# Pairing a minibinder with the edge of an EF-Tu domain

How does a small protein hold on to a surface where exposed backbone and greasy side chains lie among charges of both signs? Polar groups give up water when they are buried, and they generally need partners in return. That was the problem posed by this target, a Bacteroidota protein containing a translation elongation factor EF-Tu/EF1A C-terminal domain.

The target sequence: MNSDFLIVKAKFTLYPTDEGGRKTPIVSGYRPDHVFEYKENSDDLIMAYVGDVNFEGQESLSPGESVMATIRFLRHGDIERFMQIGRVWWIHEARNRIGEAEIITI

The starting binder, 72 residues long: FSDEELENSIRVKVKVDINVNPHDGKAAEKVLKKGLKKKGVSFDDVEEYMLVGILYDYENKKITLVAQFKLK

Folding the sequences together gives this model.
């Protein structure tokens, strides 16, 4: 039986608070919503994938900062179709877009 | 979860009103508990769970929560 986890290394970025991001830092192990696509010509979500973000070399990440992270998903839906080096996607807490990520290594 | 813990786990999908906040732990647990019961598993047998995904259906004003439950 194969592992159901999909693991990637990514540059993970939180937007500054005054640009709509979080008010407080996050810690390693944070499990946001990961959004790879939106409904056509809309800000409406289609599917959010939930996966934990584990920072390299630090315990926390403050709004406006970036970090290299290992991100772990349970395989679900079509998530594997988005897994290409250089793919950019968006980080949400519900409908609030609070950051972004880019795949560095697969 | 570890790979071993995933072997002793169950995936549950629950369709609910789009206004349910999946990150509000009490609200999410309430609806997910009902879905777990429909699969014949008591929430008392659950050690922990995590969300896997959220499907949005704005036309029908529904979301589907997908969660993985680790069993004792």
């Amino acid at each position: 039986m194969n592992s159901d986890f999909l693991i990637v290394k990514a540059k993970f970025t939180l937007y500054p608070t005054d640009e709509g991001g979080r008010k407080t830092p996050i810690v390693s192990g944070y499990r946001p919503d990961h959004v790879f696509e939106y409904k056509e010509n809309s800000d409406d979500l289609i599917m959010a994938y939930v996966g934990d973000v584990n920072f390299e070399g630090q315990e926390s990440l403050s709004p406006g900062e970036s970090v290299m992270a290992t991100i772990r998903f349970l395989r679900h839906g079509d998530i594997e179709r988005f897994m290409q080096i250089g793919r950019v996607w968006w980080i949400h807490e519900a409908r609030n877009r609070i950051g972004e990520a880019e795949i560095i290594t697969i | 979860f570890s790979d071993e813990e995933l072997e002793n786990s169950i995936r549950v999908k629950v369709k609910v009103d789009i206004n349910v906040n999946p990150h509000d732990g009490k609200a999410a647990e309430k609806v997910l508990k009902k879905g777990l019961k429909k699969k014949g598993v008591s929430f008392d047998d659950v050690e922990e769970y995590m969300l896997v995904g959220i499907l949005y259906d704005y036309e029908n004003k529904k979301i589907t929560l997908v969660a993985q439950f680790k069993l004792k």

The binder's second strand paired with the target's backbone at I46, A48 and V50, while its first helix lay against the target's F5 and L74. Each trial changed the best design so far, called the baseline. Every structure and outcome here was computed, and none was measured.

## Trial 1: D to A at position 3, R to K at 11, H to R at 23

The binder's D3, R11 and H23 hydrogen-bonded to the target's S3, R75 backbone and D33, respectively. Put simply, the swaps left predicted binding about where it was. A3 and K11 hardly reached the target, but R23 formed a salt bridge with D33 and bonded to the backbone of R31. Gains may have offset losses.

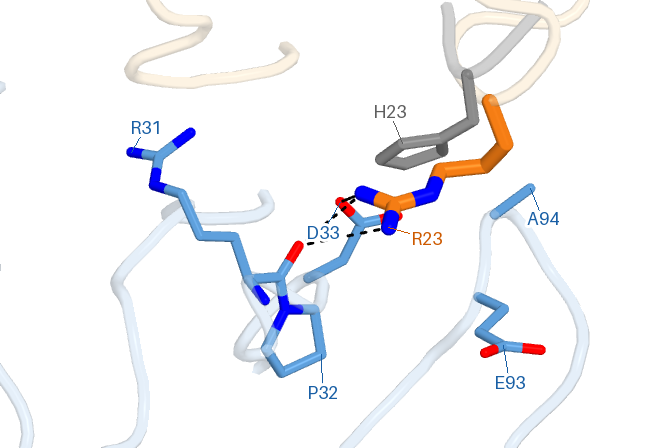
H to R at position 23 near the target's R31, D33 and A94, with the old side chain gray, the new one orange and target residues blue. Dashes in these pictures mark polar contacts in a single prediction; the text goes by what most predictions agree on, which may be fewer bonds.

## Trial 2: I to H at position 54

The binder's I54 paired backbone to backbone with the target's A48. The change was neutral for predicted binding. H54 kept that pairing and added a hydrogen bond to the target's D33, whose value may have been spent on taking both groups out of water.

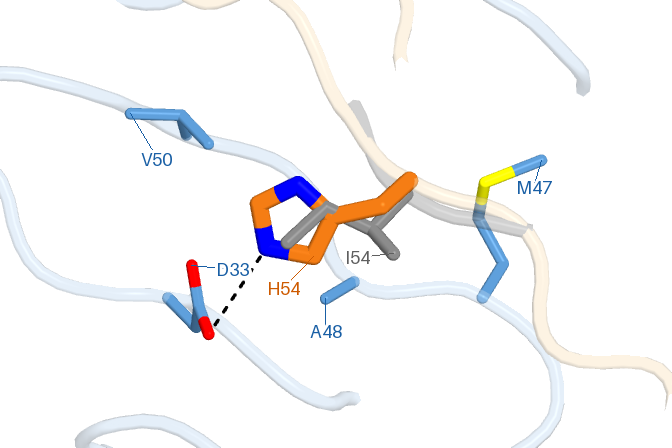
I to H at position 54, with the target's D33 and A48.

## Trial 3: H to E at position 23, L to V at 51, V to A at 52

H23 bonded to the target's D33, L51 to its R31 through the binder's backbone, and V52 rested on its L74 and H76. Grafting in these swaps loosened the modelled grip. E23 put a negative charge beside D33, V51 lost the R31 bond, and A52 kept its contacts with a smaller side chain. Any of these could have contributed.

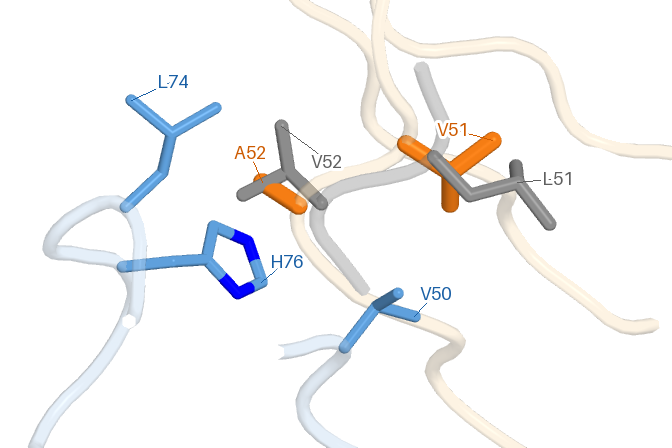
The swaps at 51 and 52, with the target's V50, L74 and H76.

## Trial 4: E to D at position 7

The binder's E7 only grazed the target's M1. Against the baseline, the shorter acid was computed to be equivalent. D7 also grazed M1, so there was probably little to gain or lose.

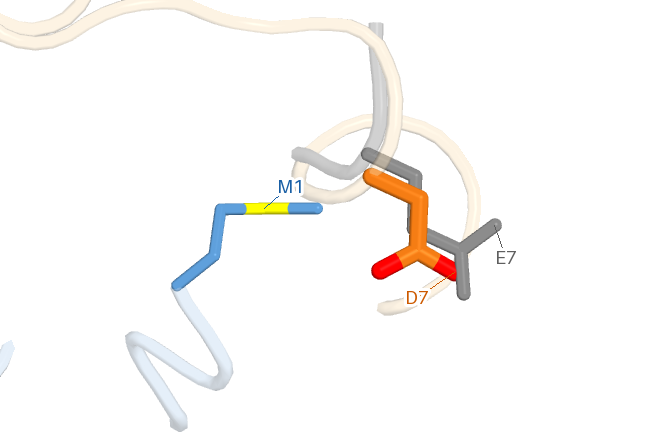
E to D at position 7, with the target's M1.

## Trial 5: Y to E at position 58

The binder's Y58 lay against the target's D44, L45 and R95, hydrogen-bonding to the last. With glutamate, the binder was expected to bind about as tightly. E58 formed a salt bridge with R95 but sat near D44, so attraction and repulsion may have cancelled.

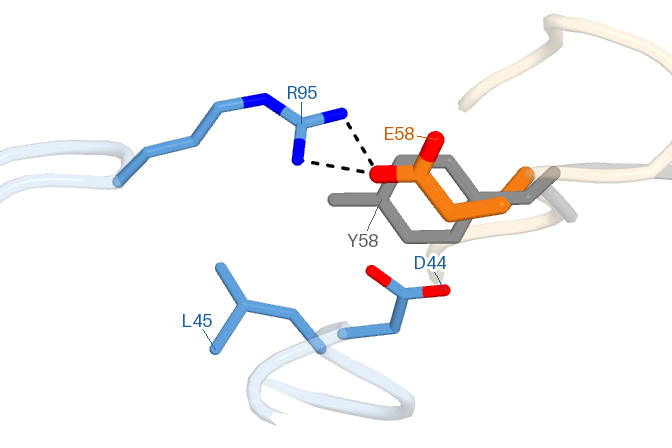
Y to E at position 58, with the target's D44, L45 and R95.

## Trial 6: H to D at position 23, I to V at 54, Y to R at 56

H23 bonded to the target's D33, while I54 and Y56 paired with its backbone at A48 and I46. This variant's predicted binding was weaker than the baseline's. The binder took a different pose, with V54 paired to V50 and R56 to A48, and R56 bridged to D33 while D23 lost steady contact. The strand had slipped two residues, apparently into a poorer fit.

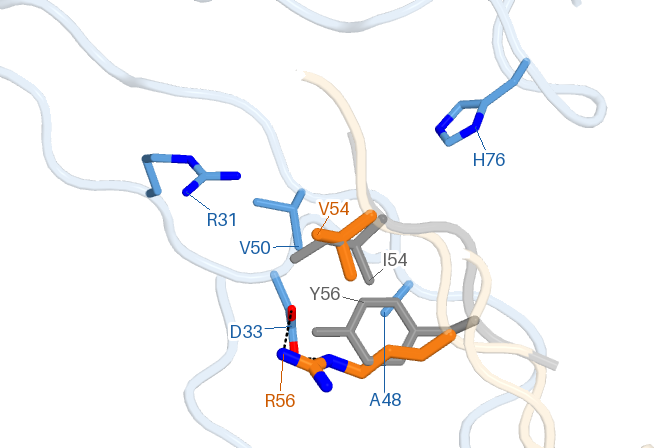
The swaps at 54 and 56 near the target's D33, A48 and V50, with the old binder laid onto the new pose.

## Trial 7: Y to P at position 56, Y to F at 58, E to I at 59

Y56 paired with the target's I46, Y58 bonded to its R95, and E59 brushed its K39. In short, the binder was predicted to stick less tightly. P56 lost the backbone pairing, F58 lost the hydrogen bond, and I59 made no lasting contact. Proline, which has no amide hydrogen to donate, was the likeliest cause, though it was not tested alone.

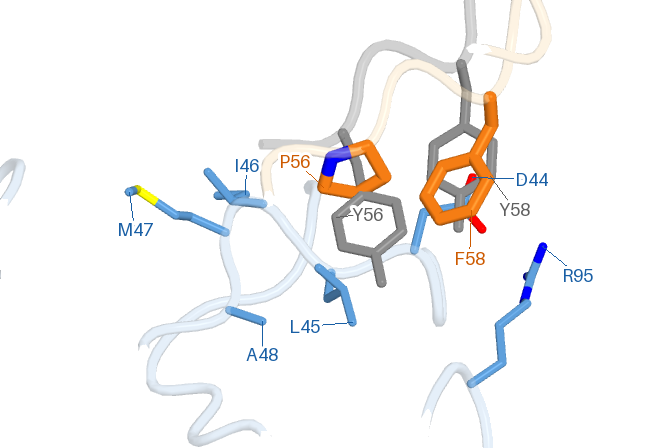
The swaps at 56 and 58, with the target's L45, I46 and R95.

## Trial 8: F to M at position 1

The binder's F1 made only glancing contact with the target's F5 and R72. The change helped predicted binding by a large margin, and this design became the baseline. The backbone of the binder's M1 bonded to R72, and its D3 settled against F5. A flexible side chain may have let the terminus sit better, but these modest contacts did not fully explain so large a gain.

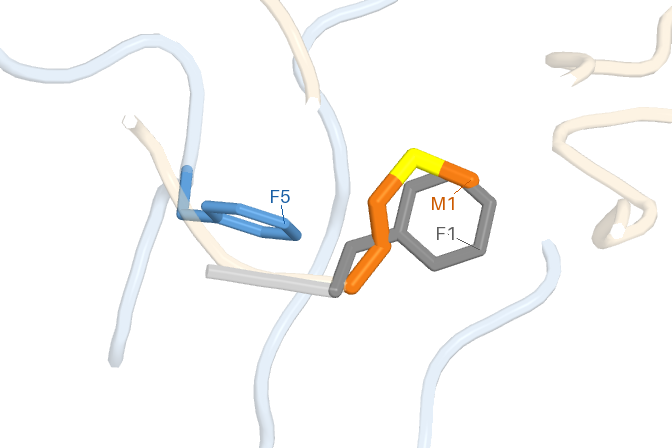
F to M at position 1, with the target's F5.

## Trial 9: M to E at position 50

The binder's M50 lay on the target's F5, R31 and L74. Adding glutamate left the modelled grip essentially unchanged. E50 formed salt bridges with R31 and R72 but left F5, perhaps an even trade of greasy contact for charge pairing.

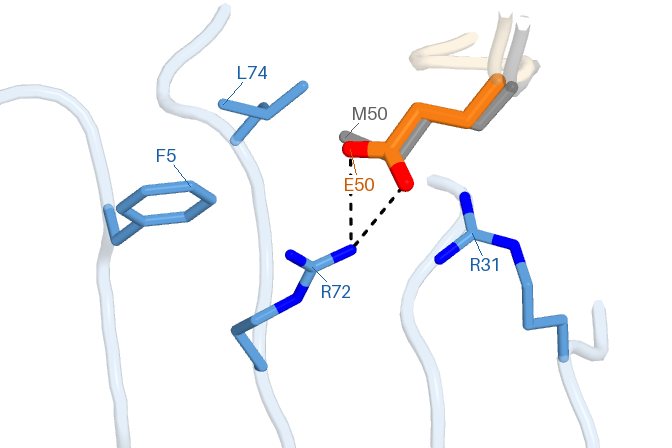
M to E at position 50, with the target's F5, R31, R72 and L74.

## Trial 10: G to D at position 53

The binder's G53 barely met the target's A48, Y49, V50 and H76. The variant was computed to match the baseline. D53 reached M47 and Y49 and bonded to H76, while the binder's D3 and M50 came off the target's F5. There seemed to be room for a side chain, although this one brought no net benefit.

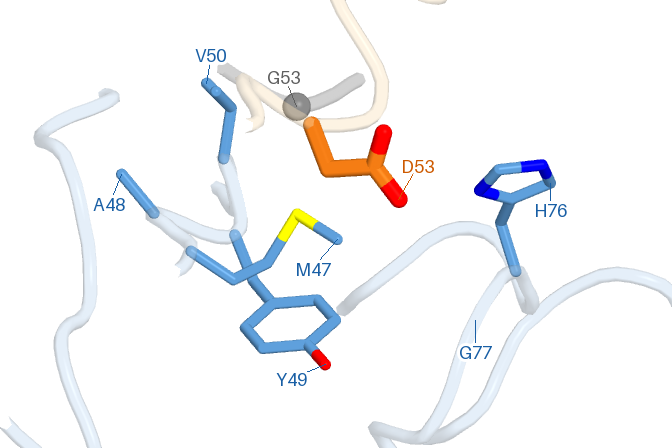
G to D at position 53, with the target's M47, Y49 and H76.

## Trial 11: D to A at position 3, L to P at 51, V to E at 52

D3 touched the target's S3 and F5, L51 bonded to its R31, and V52 rested on its L74 and H76. With these swaps, the binder was expected to bind less tightly. The pose shifted, A3 moved against H76, and the bonds to R31, R72 and R75 disappeared. Proline may have distorted the strand, or E52 may have been costly to bury against L74.

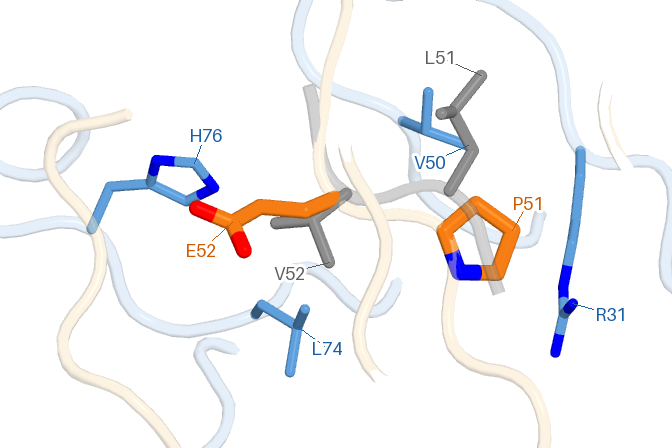
The swaps at 51 and 52, with the target's R31, V50, L74 and H76.

## Trial 12: L to W at position 51, V to L at 52, I to F at 54

L51 bonded to the target's R31, and V52 and I54 paired with its V50 and A48. Predicted binding for this bulkier variant was on par with the baseline. All those backbone bonds survived, L52 added one to H76, and F54 spread over D33, A48 and V50, though a few contacts elsewhere lapsed. The strand apparently accepted larger hydrophobic residues while its pairing held.

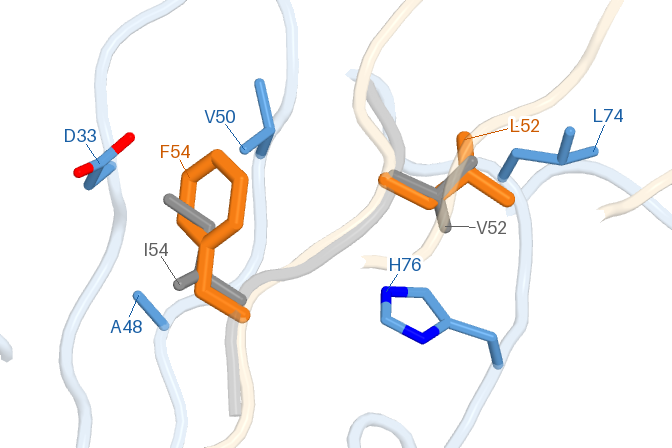
The swaps at 52 and 54, with the target's D33, V50, L74 and H76.

## Trial 13: R to V at position 11

The binder's R11 bonded to the backbone of the target's R75. Simply put, valine was predicted to stick just as well. V11 merely skimmed the target's L74, and the binder's V52 gained a backbone bond to H76. The bonds to R75, R72 and S3 all went, suggesting that none was essential.

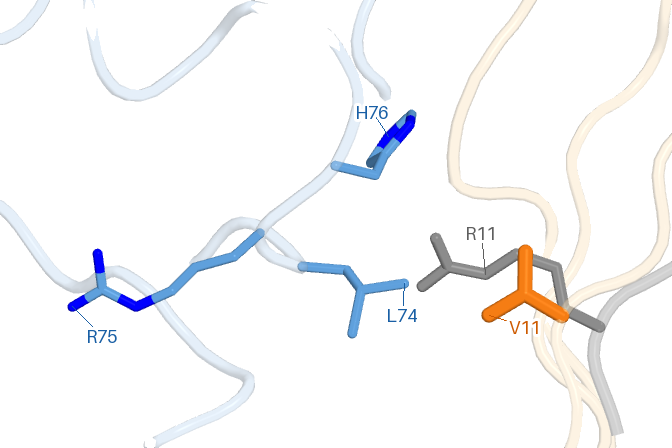
R to V at position 11, with the target's L74 and R75.

## Trial 14: F to P at position 69

The binder's F69, in its third strand, had no steady contact with the target. The change hurt predicted binding. P69 made no contact either, and the binder's M1 and D3 lost their hold on the target. Those same losses had been tolerated in the previous trial, so proline more probably acted by disturbing the binder's own sheet.

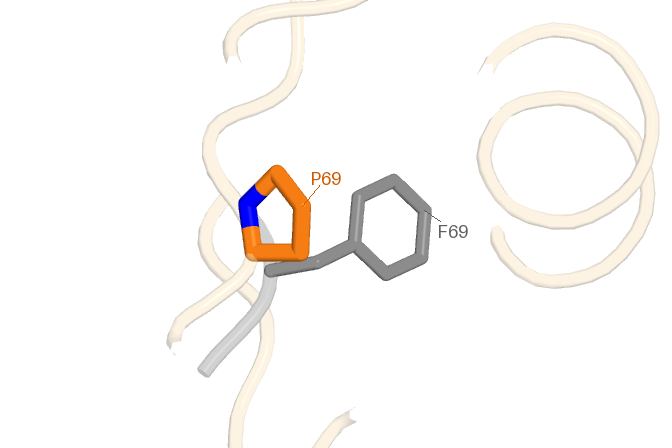
F to P at position 69, with no target residue close enough to draw.

## Trial 15: D to E at position 3, G to A at 53, Y to M at 58

D3 touched the target's S3 and F5, G53 hardly touched anything, and Y58 met its D44, L45 and R95. Grafting in these swaps improved the modelled grip, and all three entered the baseline. E3 kept the S3 bond and lay against S3 and F5, despite the target's nearby D4. A53 rested on H76, and M58 retained only D44. Closer packing at 3 or 53 was a plausible reason, but neither swap was isolated.

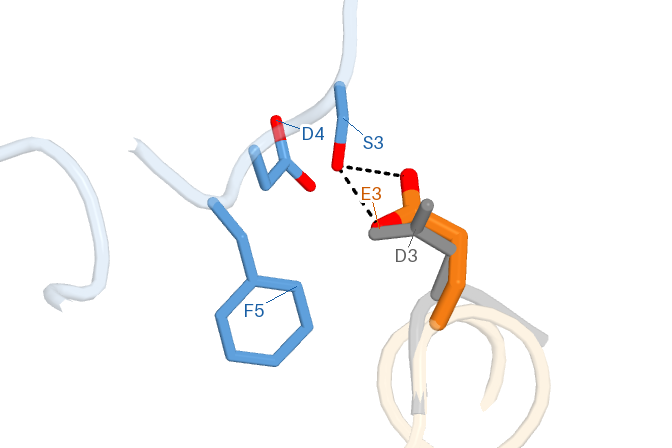
D to E at position 3, with the target's S3, D4 and F5.

## Trial 16: E to D at position 5, M to Y at 58, I to M at 63

Of these binder residues, only M58 steadily touched the target, at D44. The computed result was equivalent to the baseline. Y58 regained L45 and R95, apparently to little effect, while D5 and M63 stayed out of the interface.

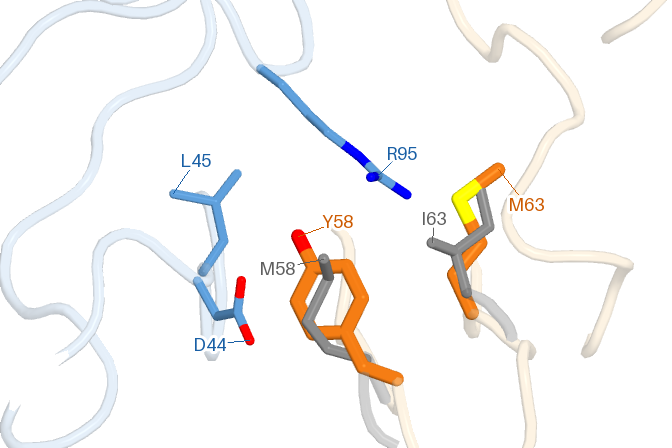
The swaps at 58 and 63, with the target's D44, L45 and R95.

## Trial 17: M to E at position 50

In this baseline, M50 lay on the target's R31 and L74. With glutamate, the binder was expected to hold about as tightly. E50 kept both contacts and again bridged to R31 and R72, perhaps only repaying the cost of shedding water.

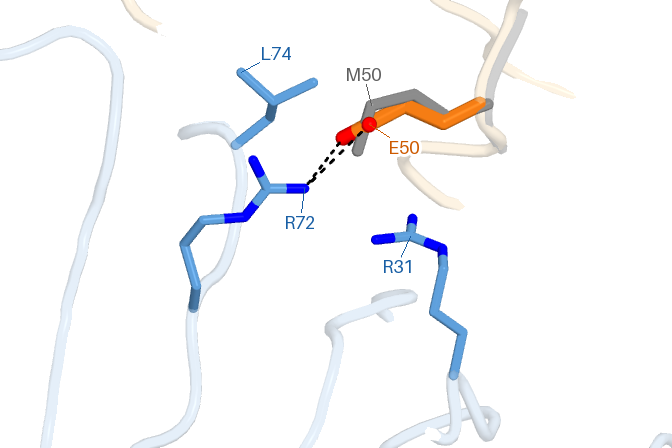
M to E at position 50, with the target's R31, R72 and L74.

## Trial 18: E to K at position 7, M to E at 50, M to Y at 58

E7 had no steady partner, M50 touched the target's R31 and L74, and M58 its D44. This variant's predicted binding was level with the baseline's. K7 stayed clear, E50 made its salt bridges, and Y58 added L45. All three positions appeared permissive.

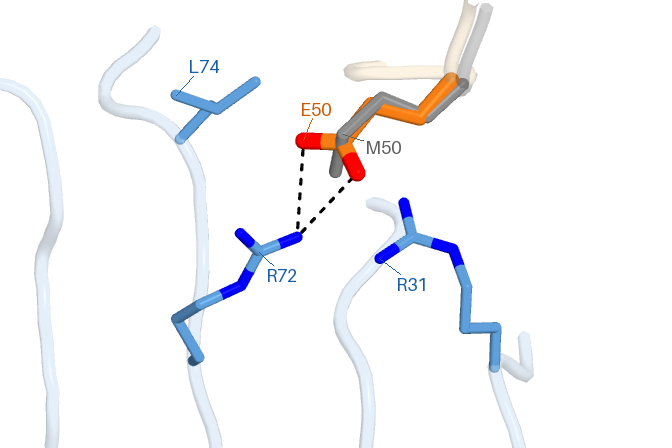
M to E at position 50, beside the target's R31, R72 and L74.

## Trial 19: M to Y at position 58

The binder's M58 touched only the target's D44. Plainly put, restoring tyrosine left predicted binding much as before. Y58 recovered L45 and the hydrogen bond to R95. Since this reversal made little difference, the gain in trial 15 probably came from E3, A53 or both.

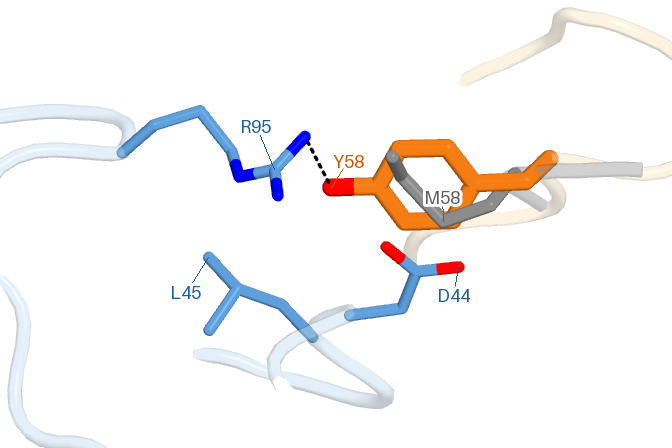
M to Y at position 58, with the target's D44, L45 and R95.

## What this target wants from a binder

The best design came from trial 15 and carried M1, E3, A53 and M58. It was predicted to bind far better than the start, with a confidently modelled interface.

The final sequence: MSEEELENSIRVKVKVDINVNPHDGKAAEKVLKKGLKKKGVSFDDVEEYMLVAILYDMENKKITLVAQFKLK

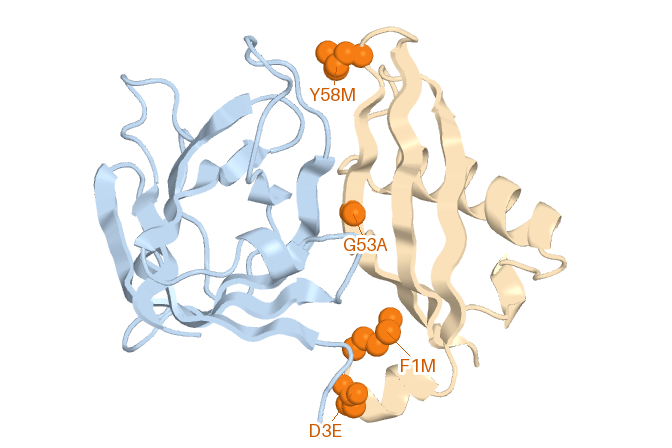
The final complex, with the target pale blue, the binder pale orange and side chains that differ from the start as orange spheres.

The predictions favored an intact pairing strand, with binder positions 52, 54 and 56 bonded to the target's V50, A48 and I46. Position 52 suited V or L against the target's L74 and H76, position 54 accepted I, H or F, and position 51 accepted L or W. The binder's L6, L55 and Y56 supplied further packing, although L6 and L55 were never varied.

The clearest predicted gain came from methionine in place of phenylalanine at position 1, followed by the combination containing glutamate at 3 and alanine at 53. Position 23 accommodated H or R facing the target's D33. Positions 7, 11, 50 and 58 were forgiving, and extra salt bridges brought no clear advantage.

The predictions argued against proline in the binder's strands, even away from the interface. Acids at 23 or 52, alanine at 52 and arginine at 56 also warranted caution, although each appeared only alongside other swaps.